The target was the putative Se/S carrier protein-like domain-containing protein from Eubacterium.

Target sequence, possibly a single domain of the protein: MRDSDYGIIAFENTHSAMTAERVLTGLLDFILMPTPREIAAGCGIAMRLSLEAVPEALAQLDTAGFDSSLRQAYRIITDDGAPRAEALPG

Starting nanobody, numbered sequentially along the chain: DVQLVESGGGLVHPGGSLRLSCAASGRTSSIFAMGWFRQAPGKDREFVAAINLILGSTYYADSVQGRFTISRDNDKNSVYLQMNSLKPEDTAVYYCAASLGMYSKMRPEDVDYWGRGTQVTVSS

Here is the predicted structure of the unmutated complex.
Amino acid sequence: MRDSDYGIIAFENTHSAMTAERVLTGLLDFILMPTPREIAAGCGIAMRLSLEAVPEALAQLDTAGFDSSLRQAYRIITDDGAPRAEALPG
Amino acid sequence: DVQLVESGGGLVHPGGSLRLSCAASGRTSSIFAMGWFRQAPGKDREFVAAINLILGSTYYADSVQGRFTISRDNDKNSVYLQMNSLKPEDTAVYYCAASLGMYSKMRPEDVDYWGRGTQVTVSS
């Protein structure tokens, strides 16, 4: 696994971003930040995590009753060239 | 190209209150979070409180929870730390901090901009 690759969860609106922040605080390490430009969707606020933490984050959101249609996970690939985003299942 | 200026520090008796202010200037549109760290003599700089300037959520160190309140003004260029029920162990230099993201567990190395600090002394 490359050290520069990371996970992003994008949200449909600010309310869903606030909900995810509240659910995951204390459970996982994350950064709330402006959505990376490689991702064209969402409300402009994203959650960055280590790539390895993404499945647990989605599971925790699901357990809390978070509507999965309000979020989409991505892998940000930072190898040779400009960063690219690939959607992740979930 | 962001400057942070603290004010409001001083000397206060145990049980007293102080209100710290931090004004941000320069290229402030990129600031996502602001907050406070403190450093007592001979100790590491430690997290006190932070506020997400976009979502409004607040975070506090366990040692200050329920006694300190972080808030912001409407234009999001200034933050305040209301410190109540002050104890001698709160004595420290308090530093305003700003970051380009809101970390769920904020550490000094995650801070992008620091203020110069303001002294708070709690003594009888």

All structures and effects on binding described here came from a model's predictions of the interface, and none was measured.

The first candidate had leucine in place of Tyr59, tyrosine in place of Met102 and tryptophan in place of Ser104, and was predicted to bind far worse than the starting nanobody, the initial reference. In CDR2, Tyr59 had hydrogen-bonded to the target's Glu21 and lain against Thr25. In CDR3, Met102 and Ser104 had paired their backbones with the target's Leu32 and Phe30, and Ser104 had also bonded to the Leu28 backbone. The model could not place the mutant reliably. Losing hydroxyls and adding bulk beside the paired backbones were plausible causes, but no single mutation could be blamed.

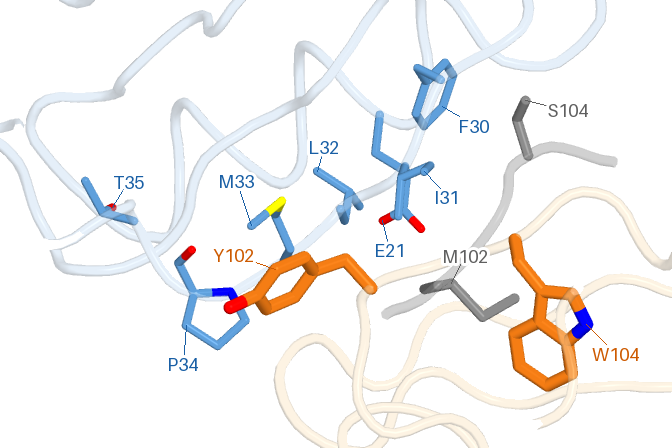
Tryptophan in place of Ser104 and tyrosine in place of Met102, laid onto the reference pose near the target's Phe30, Ile31 and Leu32, with old side chains gray, new ones orange and target residues blue. These views use one predicted model apiece and draw its polar contacts as dashes; the text counts only contacts that most of the models share.

With tyrosine in place of Phe32 in CDR1, the nanobody was much less likely to bind, by the model. Phe32 had rested on the target's Leu32, Met33 and Pro34, a nonpolar stretch of strand, whereas the mutant had no dependable docking position. Tyrosine adds only a hydroxyl, which suggested that this patch lacked either room or a bonding partner for a polar tip on the ring.

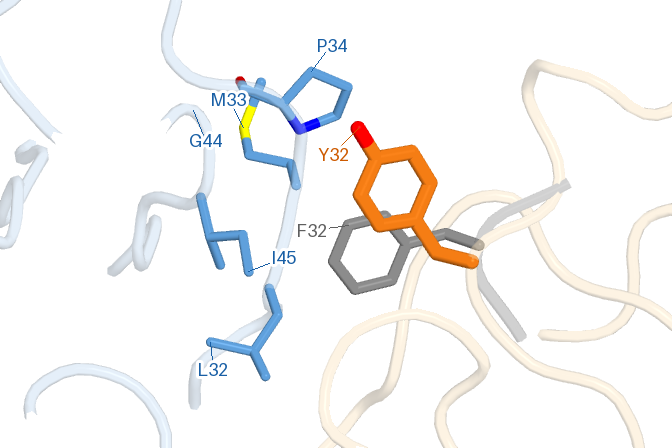
Tyrosine in place of Phe32, with the target's Leu32, Met33, Pro34 and Ile45.

Alanine in place of Pro108 in CDR3 was predicted to stabilize the complex, and this candidate became the reference. Neither residue kept any lasting contact with the target, so the contacts did not explain the gain. Proline restricts the backbone, and removing it may have let the loop settle more comfortably.

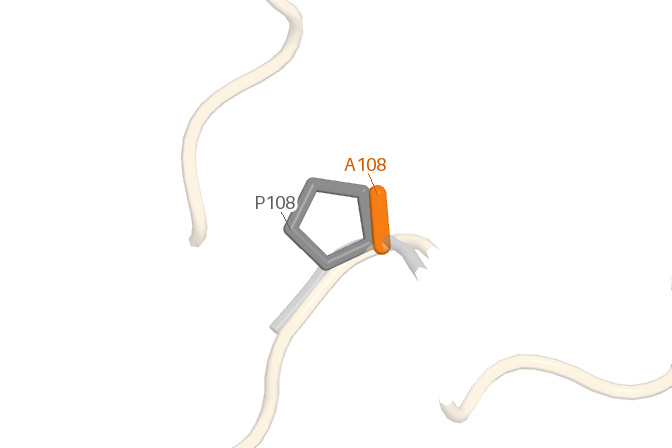
Alanine in place of Pro108, with no target residue near enough to be drawn.

Threonine in place of Ser57 in CDR2 was predicted to bind worse, and serine stayed. Both residues hydrogen-bonded to Glu21 on the target's helix, and threonine also pressed against that glutamate. Since the bond survived, the added methyl group may have been the liability, crowding a charged side chain that had little use for nonpolar contact.

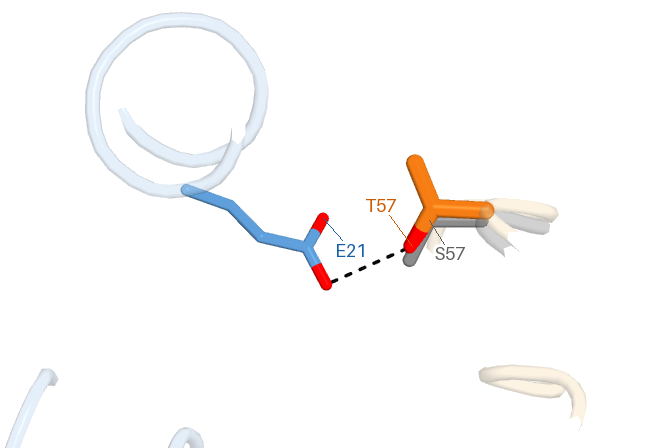
Threonine in place of Ser57, beside the target's Glu21.

Putting asparagine in place of Ser99 made binding much more likely, by the model, and the mutation joined Ala108 in the reference. This CDR3 position had no persistent target contact before or after. Elsewhere, the binder's Lys105 came to lie against the target's Asp29, while its Tyr59 lost a hydrogen bond to Thr25. These shifts hardly accounted for so large a gain, though asparagine's amide may have helped support the loop's shape.

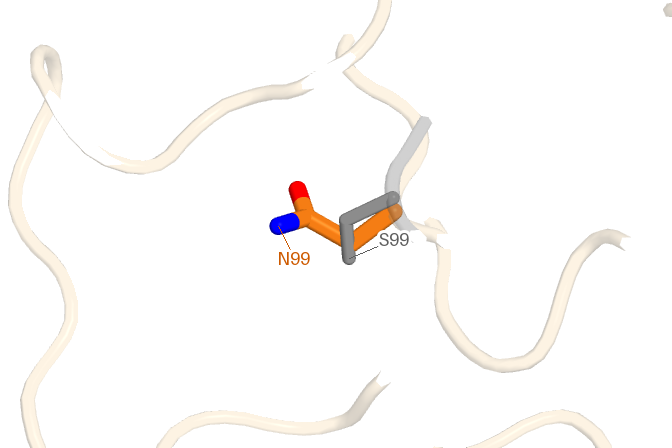
Asparagine in place of Ser99, with no target residue within drawing range.

A candidate with phenylalanine in place of Leu55 in CDR2 was predicted to destabilize the complex severely and was set aside. Leucine had touched the target's Met18 and Ile45. The ring kept those contacts and also reached Thr14, Ala17, Glu21 and Leu32, spanning helix and strands. Such a largely nonpolar site would ordinarily suit phenylalanine, so the wider contact did not explain the loss. In this background, the ring may have sat awkwardly against the charged Glu21.

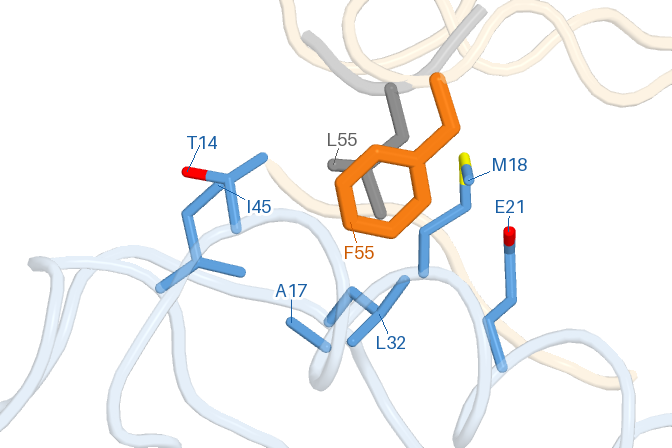
Phenylalanine in place of Leu55, among the target's Thr14, Ala17, Met18, Glu21, Leu32 and Ile45.

Valine in place of Tyr103 in CDR3 left the nanobody far less likely to bind, by the model, and the reference stood. Tyrosine had covered the target's Ile31, from between the binder residues that paired with the target's backbone. With valine, no trustworthy complex emerged. The short, branched side chain probably could not stand in for the whole phenol group.

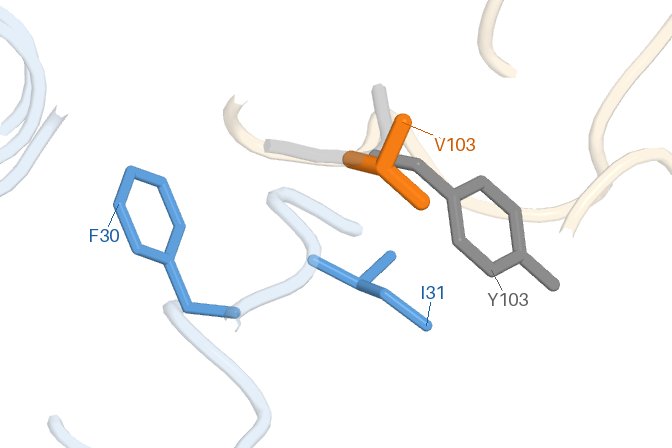
Valine in place of Tyr103, near the target's Phe30 and Ile31.

Arginine in place of Lys105 in CDR3 left predicted binding essentially unchanged, so lysine was retained. Each residue lay against the target's Asp29 and formed a salt bridge with it. Either long, positively charged side chain appeared adequate beside this acidic loop residue.

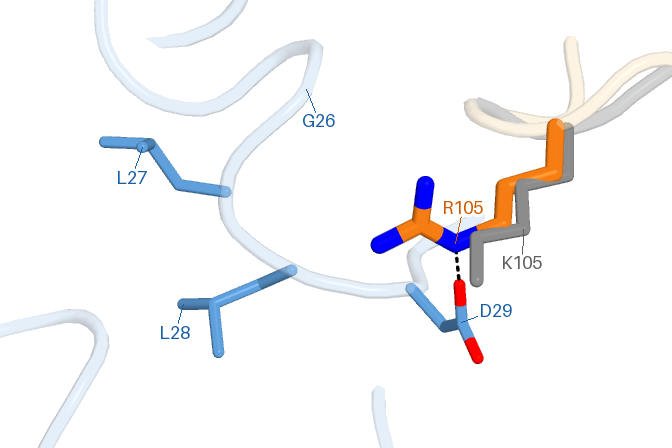
Arginine in place of Lys105, with the target's loop from Gly26 to Asp29.

With phenylalanine in place of Tyr103, the nanobody was predicted to bind much worse, and tyrosine was kept. The new ring still lay on the target's Ile31, so the contacts offered no explanation. Valine and phenylalanine both lack the hydroxyl, which hinted that it mattered, perhaps within the nanobody itself, as no hydrogen bond from it to the target was seen.

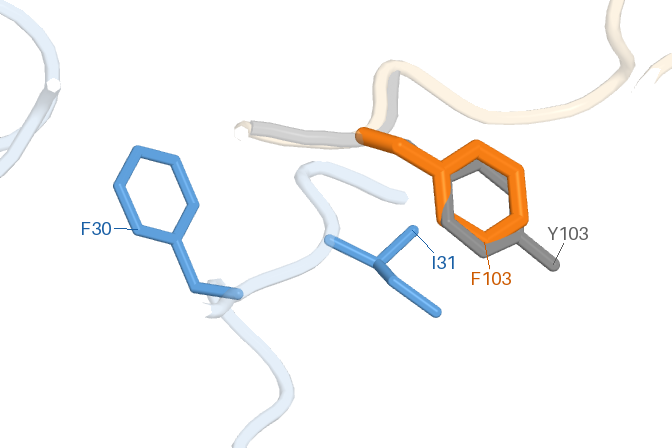
Phenylalanine in place of Tyr103, next to the target's Phe30 and Ile31.

Methionine in place of Ser104 was predicted to destabilize the complex greatly and was not adopted. Serine had nestled against the target's Phe30 and hydrogen-bonded to the backbone of Leu28 and Phe30, whereas the mutant could not be docked with confidence. Methionine is longer and has no hydroxyl, so it probably neither fitted this spot nor satisfied the backbone groups there.

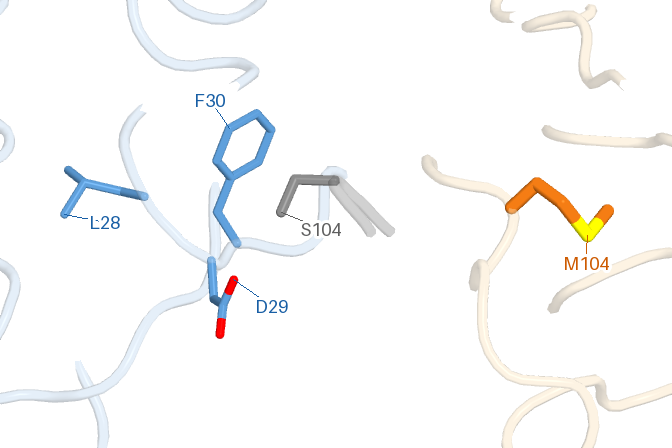
Methionine in place of Ser104, laid onto the reference pose by the target's Leu28, Asp29 and Phe30.

Isoleucine in place of Leu55 made the nanobody less likely to bind, by the model, and the reference kept leucine. The isomer touched the same target residues, Met18 and Ile45, but the binder's Tyr59 lost its contact with Thr25. Branching closer to the backbone may have nudged CDR2, suggesting that shape mattered here as well as hydrophobicity.

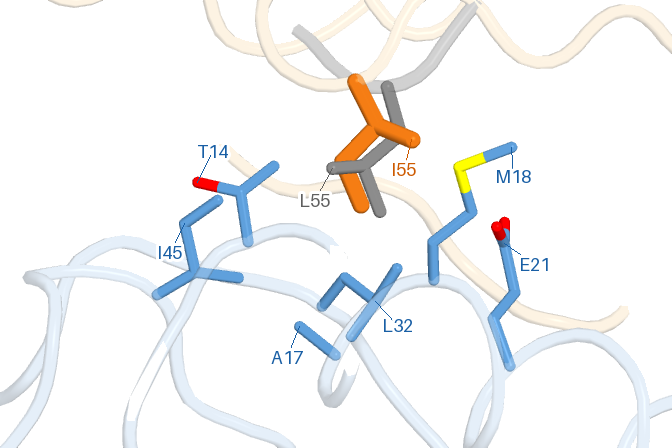
Isoleucine in place of Leu55, with the target's Met18, Ile45 and their neighbors.

Tryptophan in place of Met106 in CDR3 was predicted to bind better and was carried forward with Asn99 and Ala108. Neither side chain held a steady contact with the target. The binder's Arg107, however, gained a salt bridge to Asp29, while Lys105 stopped packing against that aspartate and Tyr59 let go of Glu21 and Thr25. The bulky indole may have acted indirectly, repositioning the loop in favor of Arg107.

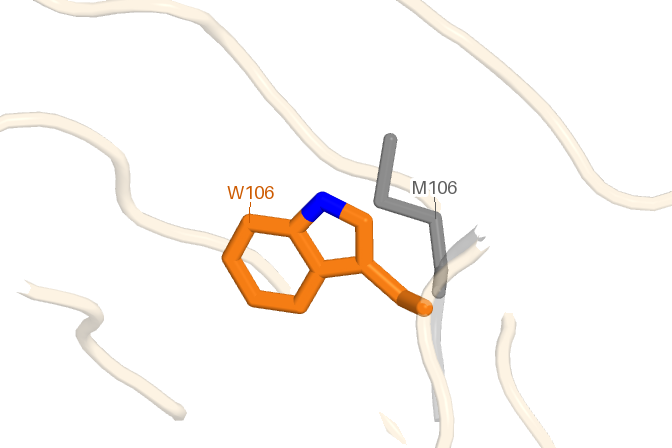
Tryptophan in place of Met106, with no target residue close enough to appear.

The next candidate combined phenylalanine in place of Leu55, isoleucine in place of Tyr59 and lysine in place of Leu100, and was predicted to stabilize the complex. All three entered the reference. Phe55 extended leucine's contacts with the target's Met18 and Ile45 to Thr14, Ala17 and Leu32, this time without pressing on Glu21. Ile59 grazed Thr25, where tyrosine no longer had a stable contact. In CDR3, Lys100 brushed Met33 and Pro34, much as leucine had brushed Pro34. No mutation could be credited individually. Phenylalanine alone had fared badly in an earlier reference, so its effect apparently depended on its companions here or on Trp106.

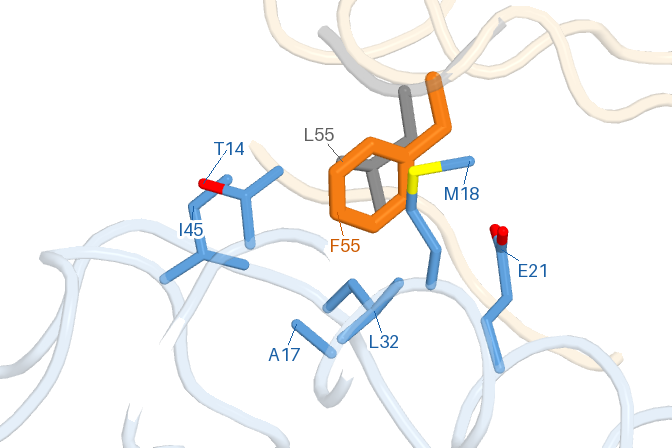
Phenylalanine in place of Leu55, shown with the target's Thr14, Ala17, Met18, Glu21, Leu32 and Ile45.

Valine in place of Ser104 was predicted to bind far worse, leaving the reference as it was. Valine preserved the backbone pairing with the target's Phe30 and touched Asp29 and Phe30, but serine's other hydrogen bonds to the Leu28 and Phe30 backbone disappeared. The binder's Arg107 also lost its salt bridge, and Phe55 moved against Glu21. As with methionine, nonpolar bulk seemed a poor substitute for a small hydroxyl.

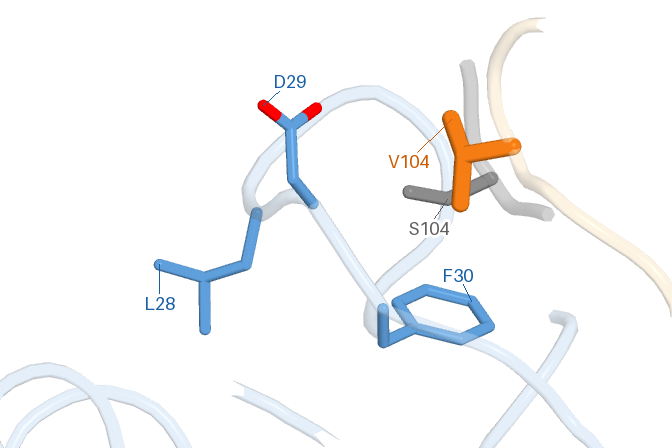
Valine in place of Ser104, against the target's Leu28, Asp29 and Phe30.

With tyrosine in place of Phe55, the nanobody was about as likely to bind, by the model, and phenylalanine remained. Tyrosine kept the target's Thr14, Met18 and Ile45, gave up Ala17 and Leu32, and both touched and hydrogen-bonded to Glu21. Meanwhile, the binder's Asn52 lost its own bond to Glu21. The gains and losses may simply have canceled out.

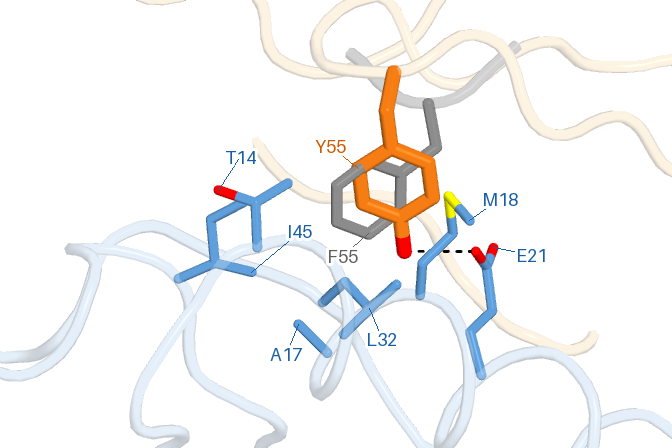
Tyrosine in place of Phe55, with the target's Thr14, Met18, Glu21 and Ile45 among the residues drawn.

Proline in place of Phe55 was predicted to destabilize the complex sharply and was dropped. It touched only the target's Met18, abandoning Thr14, Ala17, Leu32 and Ile45. Proline was probably too short to bridge helix and strands, and its constrained backbone may also have distorted CDR2.

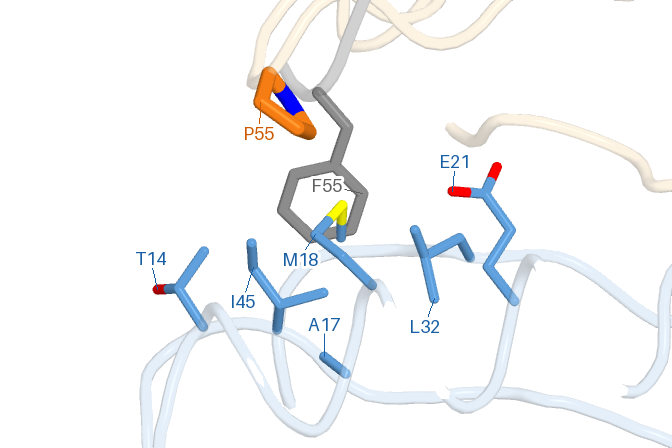
Proline in place of Phe55, with the target's Met18 and the surrounding Thr14, Ala17, Leu32 and Ile45.

The best design overall therefore carried Phe55, Ile59, Asn99, Lys100, Trp106 and Ala108. It was predicted to bind far better than the starting nanobody, with a confidently modelled interface.

Its sequence: DVQLVESGGGLVHPGGSLRLSCAASGRTSSIFAMGWFRQAPGKDREFVAAINLIFGSTIYADSVQGRFTISRDNDKNSVYLQMNSLKPEDTAVYYCAANKGMYSKWRAEDVDYWGRGTQVTVSS

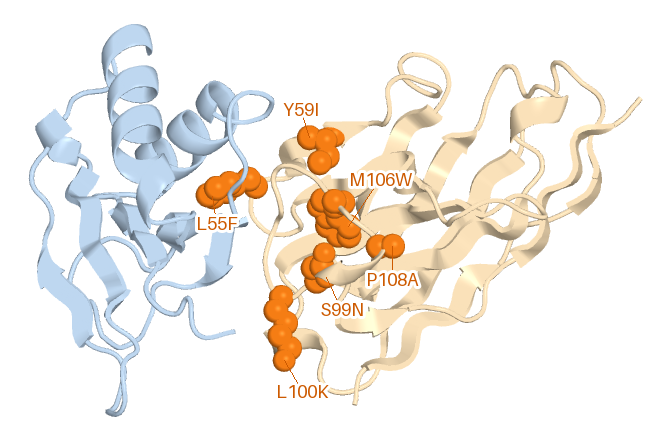
The whole final complex, with the target pale blue, the binder pale orange and the side chains that differ from the start as orange spheres.

For this target, the predictions favored a CDR3 that paired with the backbone of the target's Phe30 and Leu32 through binder positions 104 and 102, with a small serine at 104 and tyrosine at 103 over Ile31. The target's nonpolar Leu32, Met33, Pro34 and Ile45 suited phenylalanine at binder position 32. Position 55 called for a sizable hydrophobic side chain reaching Met18 and Ile45: leucine over phenylalanine in an earlier background, and phenylalanine or tyrosine in the final one. The target's acidic residues were served by compact polar partners for Glu21, namely Asn52 and Ser57, and by positive charge near Asp29, from Arg107 or from lysine or arginine at 105. The model also favored Asn99, Trp106 and Ala108, none in steady contact with the target. It disfavored larger nonpolar residues at 104, valine or phenylalanine at 103, tyrosine at 32, threonine at 57, and isoleucine or proline at 55.